# Nanobody substitutions against a Haloarcula DUF7344 protein

The target is a DUF7344 domain-containing protein from Haloarcula: MDQHEQPAETSGLPSERLDTLLRALAAEPRRIIYIYLAEHDSATVTELTDVVVGWVKARGRDADACNWDDTRTALHHRHLPVLDDAGIVTYDADQQTATLASLPPSTIEILATITDLDRAEADHEH

The starting nanobody, numbered sequentially along its chain: EVQLVESGGGLVQPGGSLRLSCAASGFTFSDNPHSWVRQAPGKGLEWIGRIDSDGNTYYNPSLKSLVTISRDNSKNTLYLQMNSLRAEDTATYYCATAIKDDDGSSSMYWGQGTTVTVSS

All structures and binding effects here are computed, and experiments would be needed to confirm them.

## CDR2 and CDR3 at target D50 and the A65–D69 stretch

Are R50→H in the binder's CDR2 and A98→S, S106→D and S107→N in its CDR3 together likely to strengthen binding?

No, they probably weaken it. In the parent, meaning the best design so far, binder R50 forms a salt bridge with target D50, A98 rests against target W68, and S106 hydrogen-bonds to target D69. The candidate cannot be placed reliably, so a lost salt bridge and repulsion between aspartates are only possible causes.

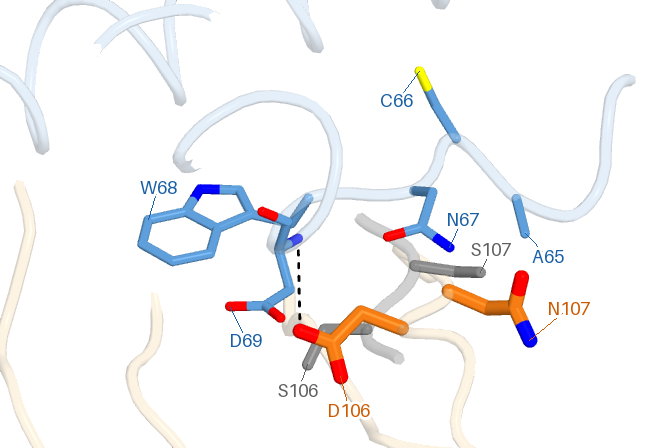
S106→D and S107→N beside target A65–D69, with old side chains gray, new ones orange and target residues blue. The close-ups each come from a single predicted structure, whose polar contacts are dashed; the text goes by what most predictions agree on, which may be fewer bonds.

Does S107→T improve binding?

No, it is predicted to be roughly neutral. Binder S107 only grazes target N67 and W68, so an added methyl group may matter little, although the candidate's pose is uncertain.

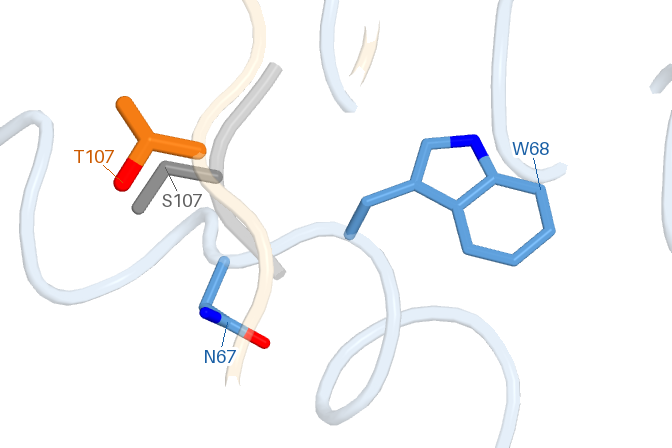
S107→T beside target N67 and W68.

How does a candidate with R50→S and, in CDR3, Y109→H bind compared with the parent?

It is predicted to bind more weakly. Binder Y109 has no consistent target contact, whereas R50 lies against target T46 and pairs with target D50. Serine lacks arginine's reach and charge, which suggests a cause, but the substitutions come together and yield no dependable pose.

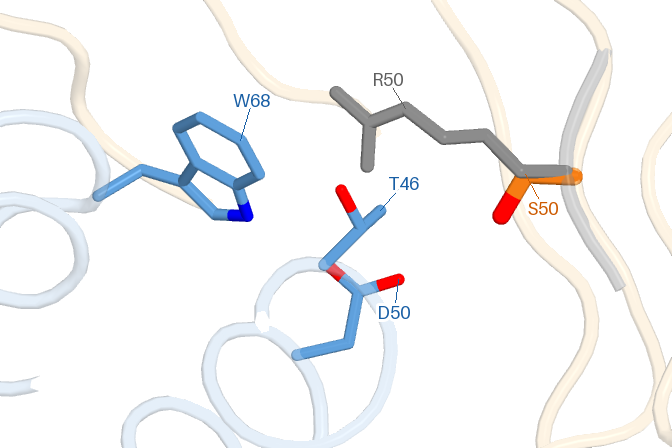
R50→S laid onto the parent's pose, with target T46, D50 and W68.

What does S107→L do to binding?

It leaves predicted binding as is. Leucine reaches target A65, where serine only skims target N67 and W68, but this small nonpolar contact brings no clear benefit.

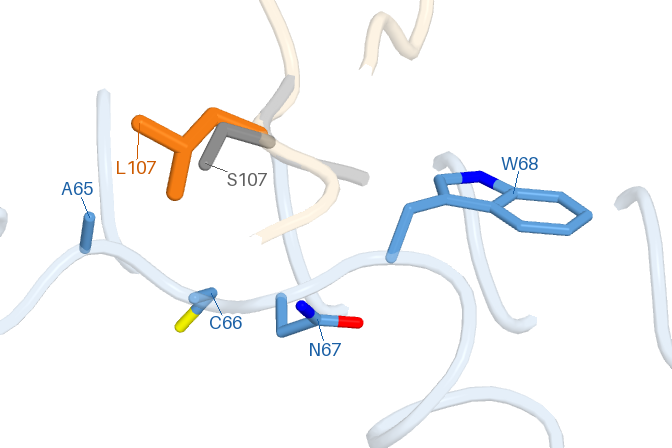
S107→L beside target A65, C66, N67 and W68.

Are G104→F and Y109→D, both in CDR3, likely to strengthen binding?

No, they probably weaken it. Binder G104 scarcely meets target D69, Y109 has no steady partner, and the candidate's placement is unclear, so contacts do not explain the result. Replacing a flexible glycine or an aromatic ring could disturb the loop's shape.

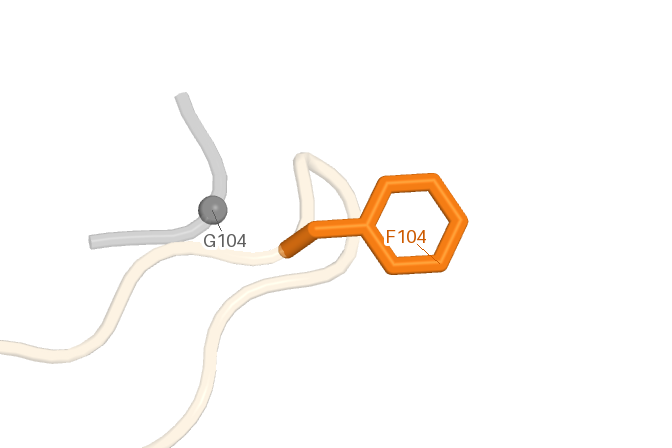
G104→F, with no target residue close enough to be drawn.

Does S106→Q improve binding?

No, the modelled effect is about neutral. Glutamine keeps the backbone hydrogen bond to target W68 and still leans on target D69, but loses serine's hydrogen bonds to that aspartate. A new backbone bond between binder M108 and target C66 may compensate.

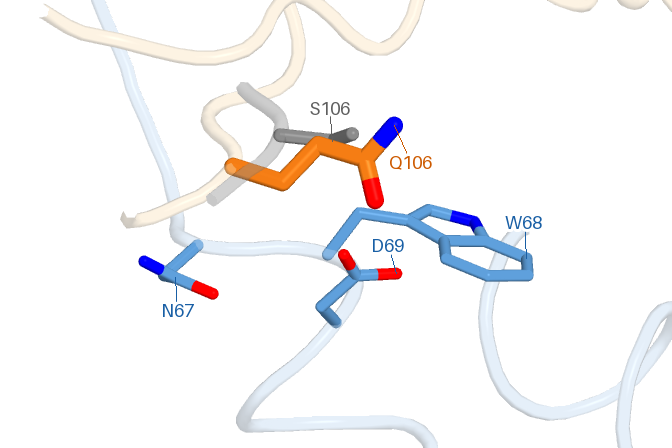
S106→Q beside target N67, W68 and D69.

How does the S106→H candidate compare with the parent?

It is expected to bind about as well. Histidine preserves serine's hydrogen bonds to target W68 and D69. Binder M108 gains the backbone bond to target C66 while binder A98 loses touch with target W68, perhaps an even trade. The starting design remains the parent.

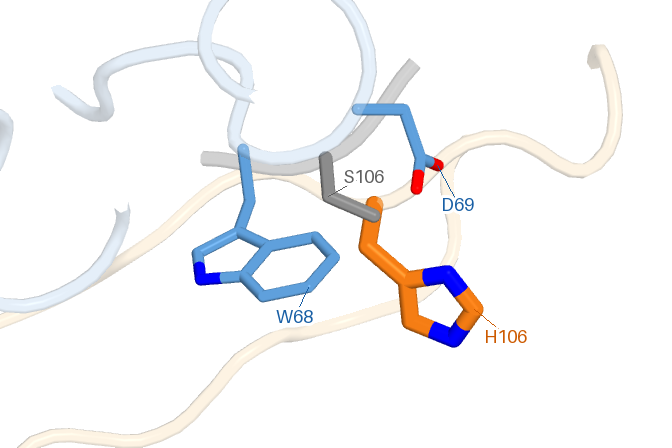
S106→H beside target W68 and D69.

How do N56→D and Y58→N in CDR2, with A98→T and S107→D in CDR3, change binding?

They boost predicted binding, and this candidate becomes the parent. Binder positions 56 and 58 make no steady target contact before or after. T98 sits against target W68 as alanine does, and D107 gives up serine's faint contacts. Binder S106 also loses a backbone hydrogen bond to target D69, and binder W110 loses contact with target K57. The larger threonine might fit the tryptophan better, but the contacts do not explain the gain, and no single substitution can be credited.

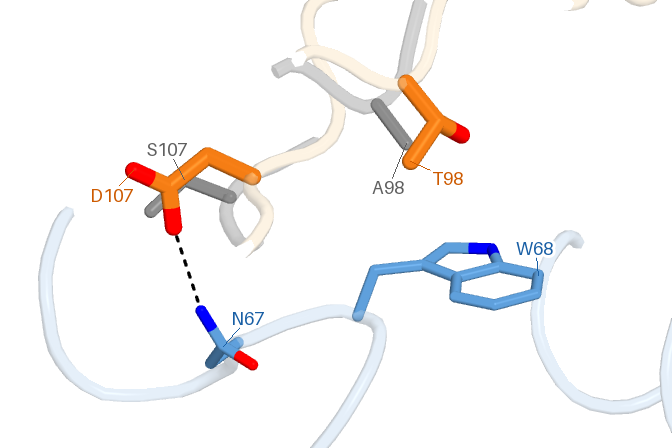
S107→D and A98→T beside target N67 and W68.

## Around target W68 and D69, and the outer part of CDR2

Is S106→R likely to strengthen binding?

Yes, that is the prediction, and R106 is carried forward. In this parent, serine hydrogen-bonds to target N67 and D69. Arginine makes backbone-to-backbone bonds with target W68 and D69, lies against both, and forms a salt bridge with D69. Its length and positive charge plausibly suit an aromatic ring next to an acid. Binder W110 also regains contact with target K57.

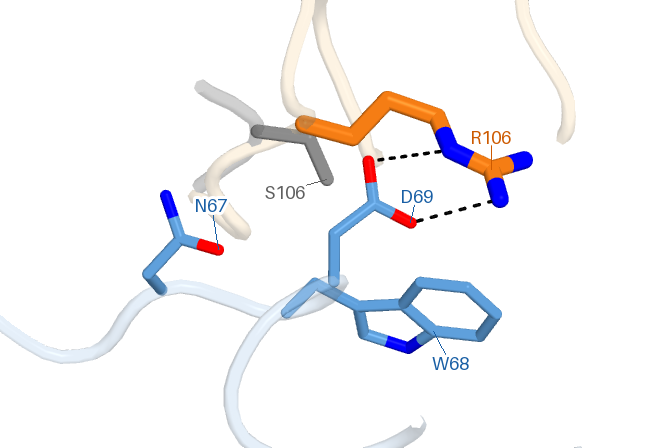
S106→R beside target N67, W68 and D69.

Does D56→N, restoring the original CDR2 residue, improve binding?

No, it is computed to be roughly neutral, so D56 stays. Neither residue engages the target steadily, and the result suggests that this position contributes little to the earlier joint gain.

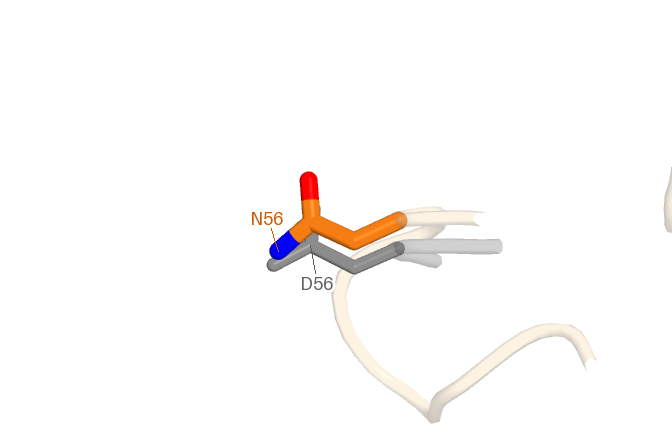
D56→N, with no target residue close enough to be drawn.

How does the R106→H candidate bind relative to the parent?

It is predicted to bind more weakly. Histidine still hydrogen-bonds to target W68 and D69, but loses the packing against W68 and both the salt bridge and the backbone pairing with D69. A shorter, mostly uncharged side chain seems to do less here, consistent with its earlier tie with serine.

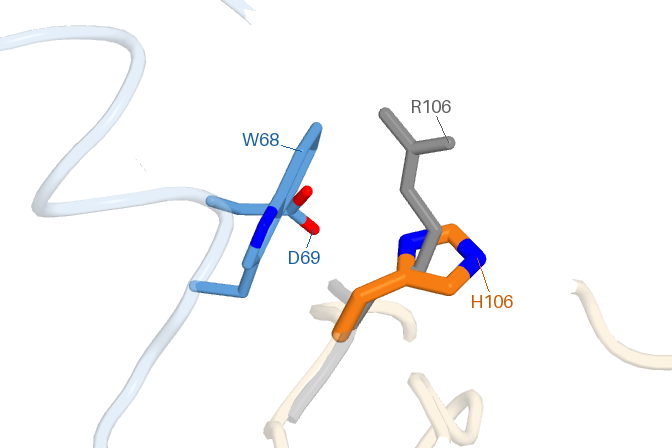
R106→H beside target W68 and D69.

What do R50→M, G104→R, R106→H and D107→Q together do to binding?

They erode predicted binding severely. Binder G104 and D107 touch the target only lightly, but replacing R50 and R106 removes the salt-bridge partners of target D50 and D69. R106→H is already unfavorable alone. With no trustworthy pose, the further loss cannot be divided among the others.

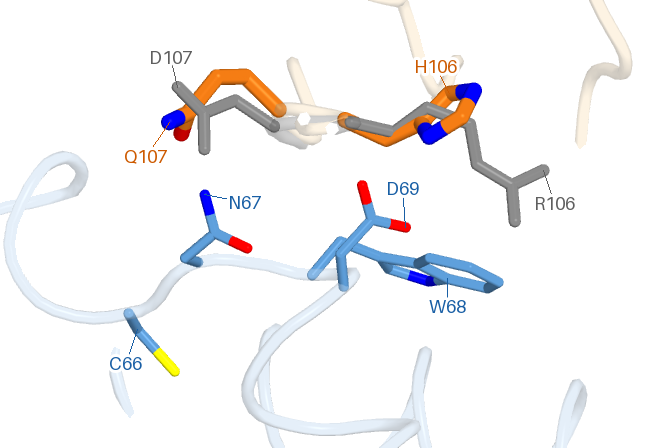
R106→H and D107→Q beside target C66, N67, W68 and D69.

## CDR3 along the target loop and neighboring helices

Is D107→M likely to strengthen binding?

Yes, tighter binding is predicted, and M107 joins the parent. Aspartate merely brushes target C66, N67 and W68, whereas methionine lies along the target loop at A65, C66 and N67. This apparently outweighs a lost contact between binder L45 and target W55. Leucine, neutral in an earlier parent, packs only against A65, so flexible reach may matter more than hydrophobicity alone.

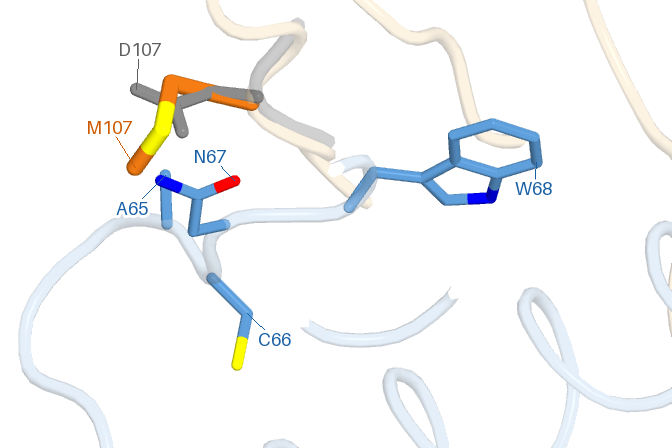
D107→M beside target A65, C66, N67 and W68.

Do T57→I in CDR2 and R106→Q in CDR3 improve binding?

Yes, in the prediction, and both are carried forward. Binder position 57 has no steady target contact either way. Glutamine keeps arginine's backbone bonds and packing with target W68 and D69, with a hydrogen bond replacing the salt bridge. It also removes a positive charge that sits near target R72 in this parent, and binder L45 recovers its contact with target W55. Relief of repulsion is plausible, but T57→I may contribute, especially as glutamine only ties with serine in the starting design.

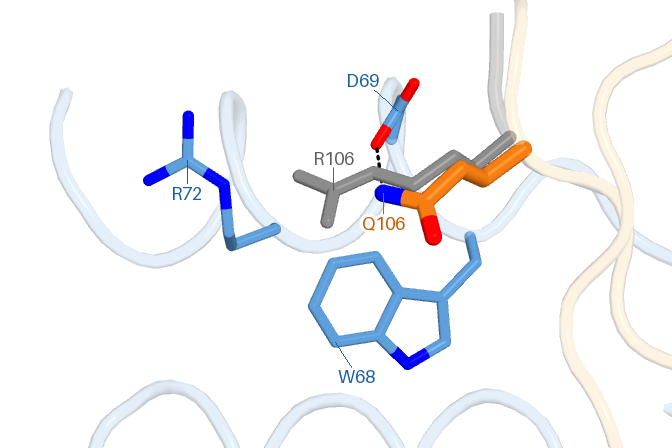
R106→Q beside target W68, D69 and R72.

How does the Q106→M candidate compare with the parent?

It is expected to bind much as the parent does, so Q106 stays. Methionine retains the backbone pairing with target W68 and D69 but loses the other hydrogen bonds to D69. Neither it nor binder R50 now packs against W68. The tie suggests that the backbone pairing matters more than glutamine's amide.

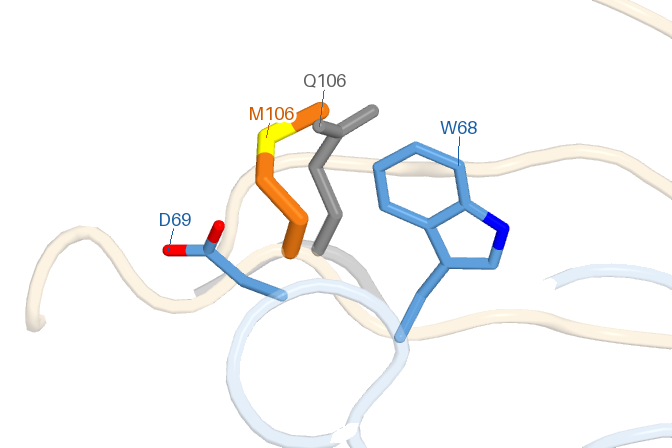
Q106→M beside target W68 and D69.

How does M108→Y in CDR3 change binding?

It weakens modelled binding, so M108 stays. Methionine nestles among target D50, V53 and W68. Tyrosine keeps the V53 and W68 contacts and the backbone bond to target C66, and adds packing with target G54 and C66, but leaves D50. Binder W110 also gains contact with target A58. Despite these additions, the rigid ring may fit this space less well than a flexible chain.

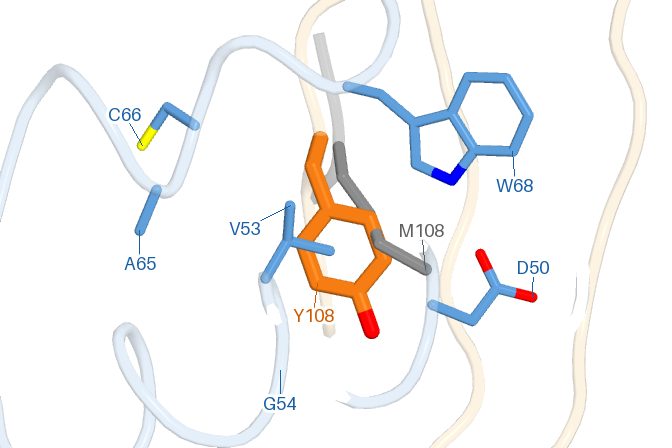
M108→Y among target D50, V53, G54, A65, C66 and W68.

## The whole interface

The best design is the candidate that introduces T57→I and R106→Q. Relative to the start, it carries N56→D, T57→I, Y58→N, A98→T, S106→Q and S107→M. Its predicted binding is far better, with moderate confidence in the modelled interface.

Its sequence: EVQLVESGGGLVQPGGSLRLSCAASGFTFSDNPHSWVRQAPGKGLEWIGRIDSDGDINYNPSLKSLVTISRDNSKNTLYLQMNSLRAEDTATYYCATTIKDDDGSQMMYWGQGTTVTVSS

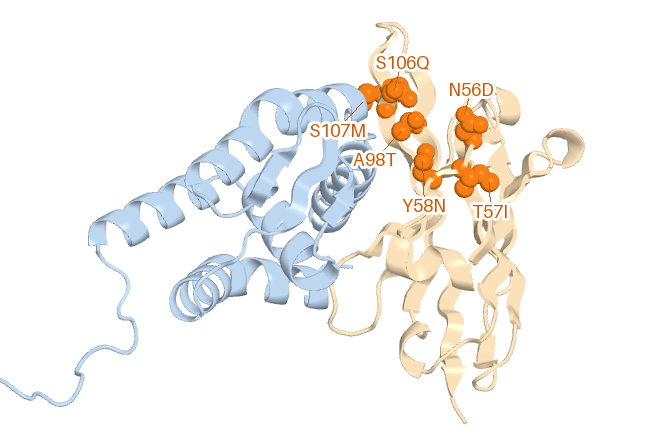
The final complex, with the target pale blue, the binder pale orange and side chains that differ from the start as orange spheres.

The predictions favor a binder that surrounds target D50, with hydrogen bonds from S35 and W47 and a salt bridge from R50. Binder framework residues L45 and W110 cover target G54, and K43 pairs with target E39, though none of these framework positions is varied.

In CDR3, they favor a small residue such as threonine at 98 against target W68, and flexible methionines at 107, along the target loop, and 108, beside target V53. Position 106 does well with backbone pairing to target W68 and D69 and a long side chain, whether glutamine, methionine or arginine.

They disfavor tyrosine at 108 and histidine in place of arginine at 106. Every candidate replacing binder R50, G104 or Y109 also fares worse, so these are safer kept, although none is changed alone.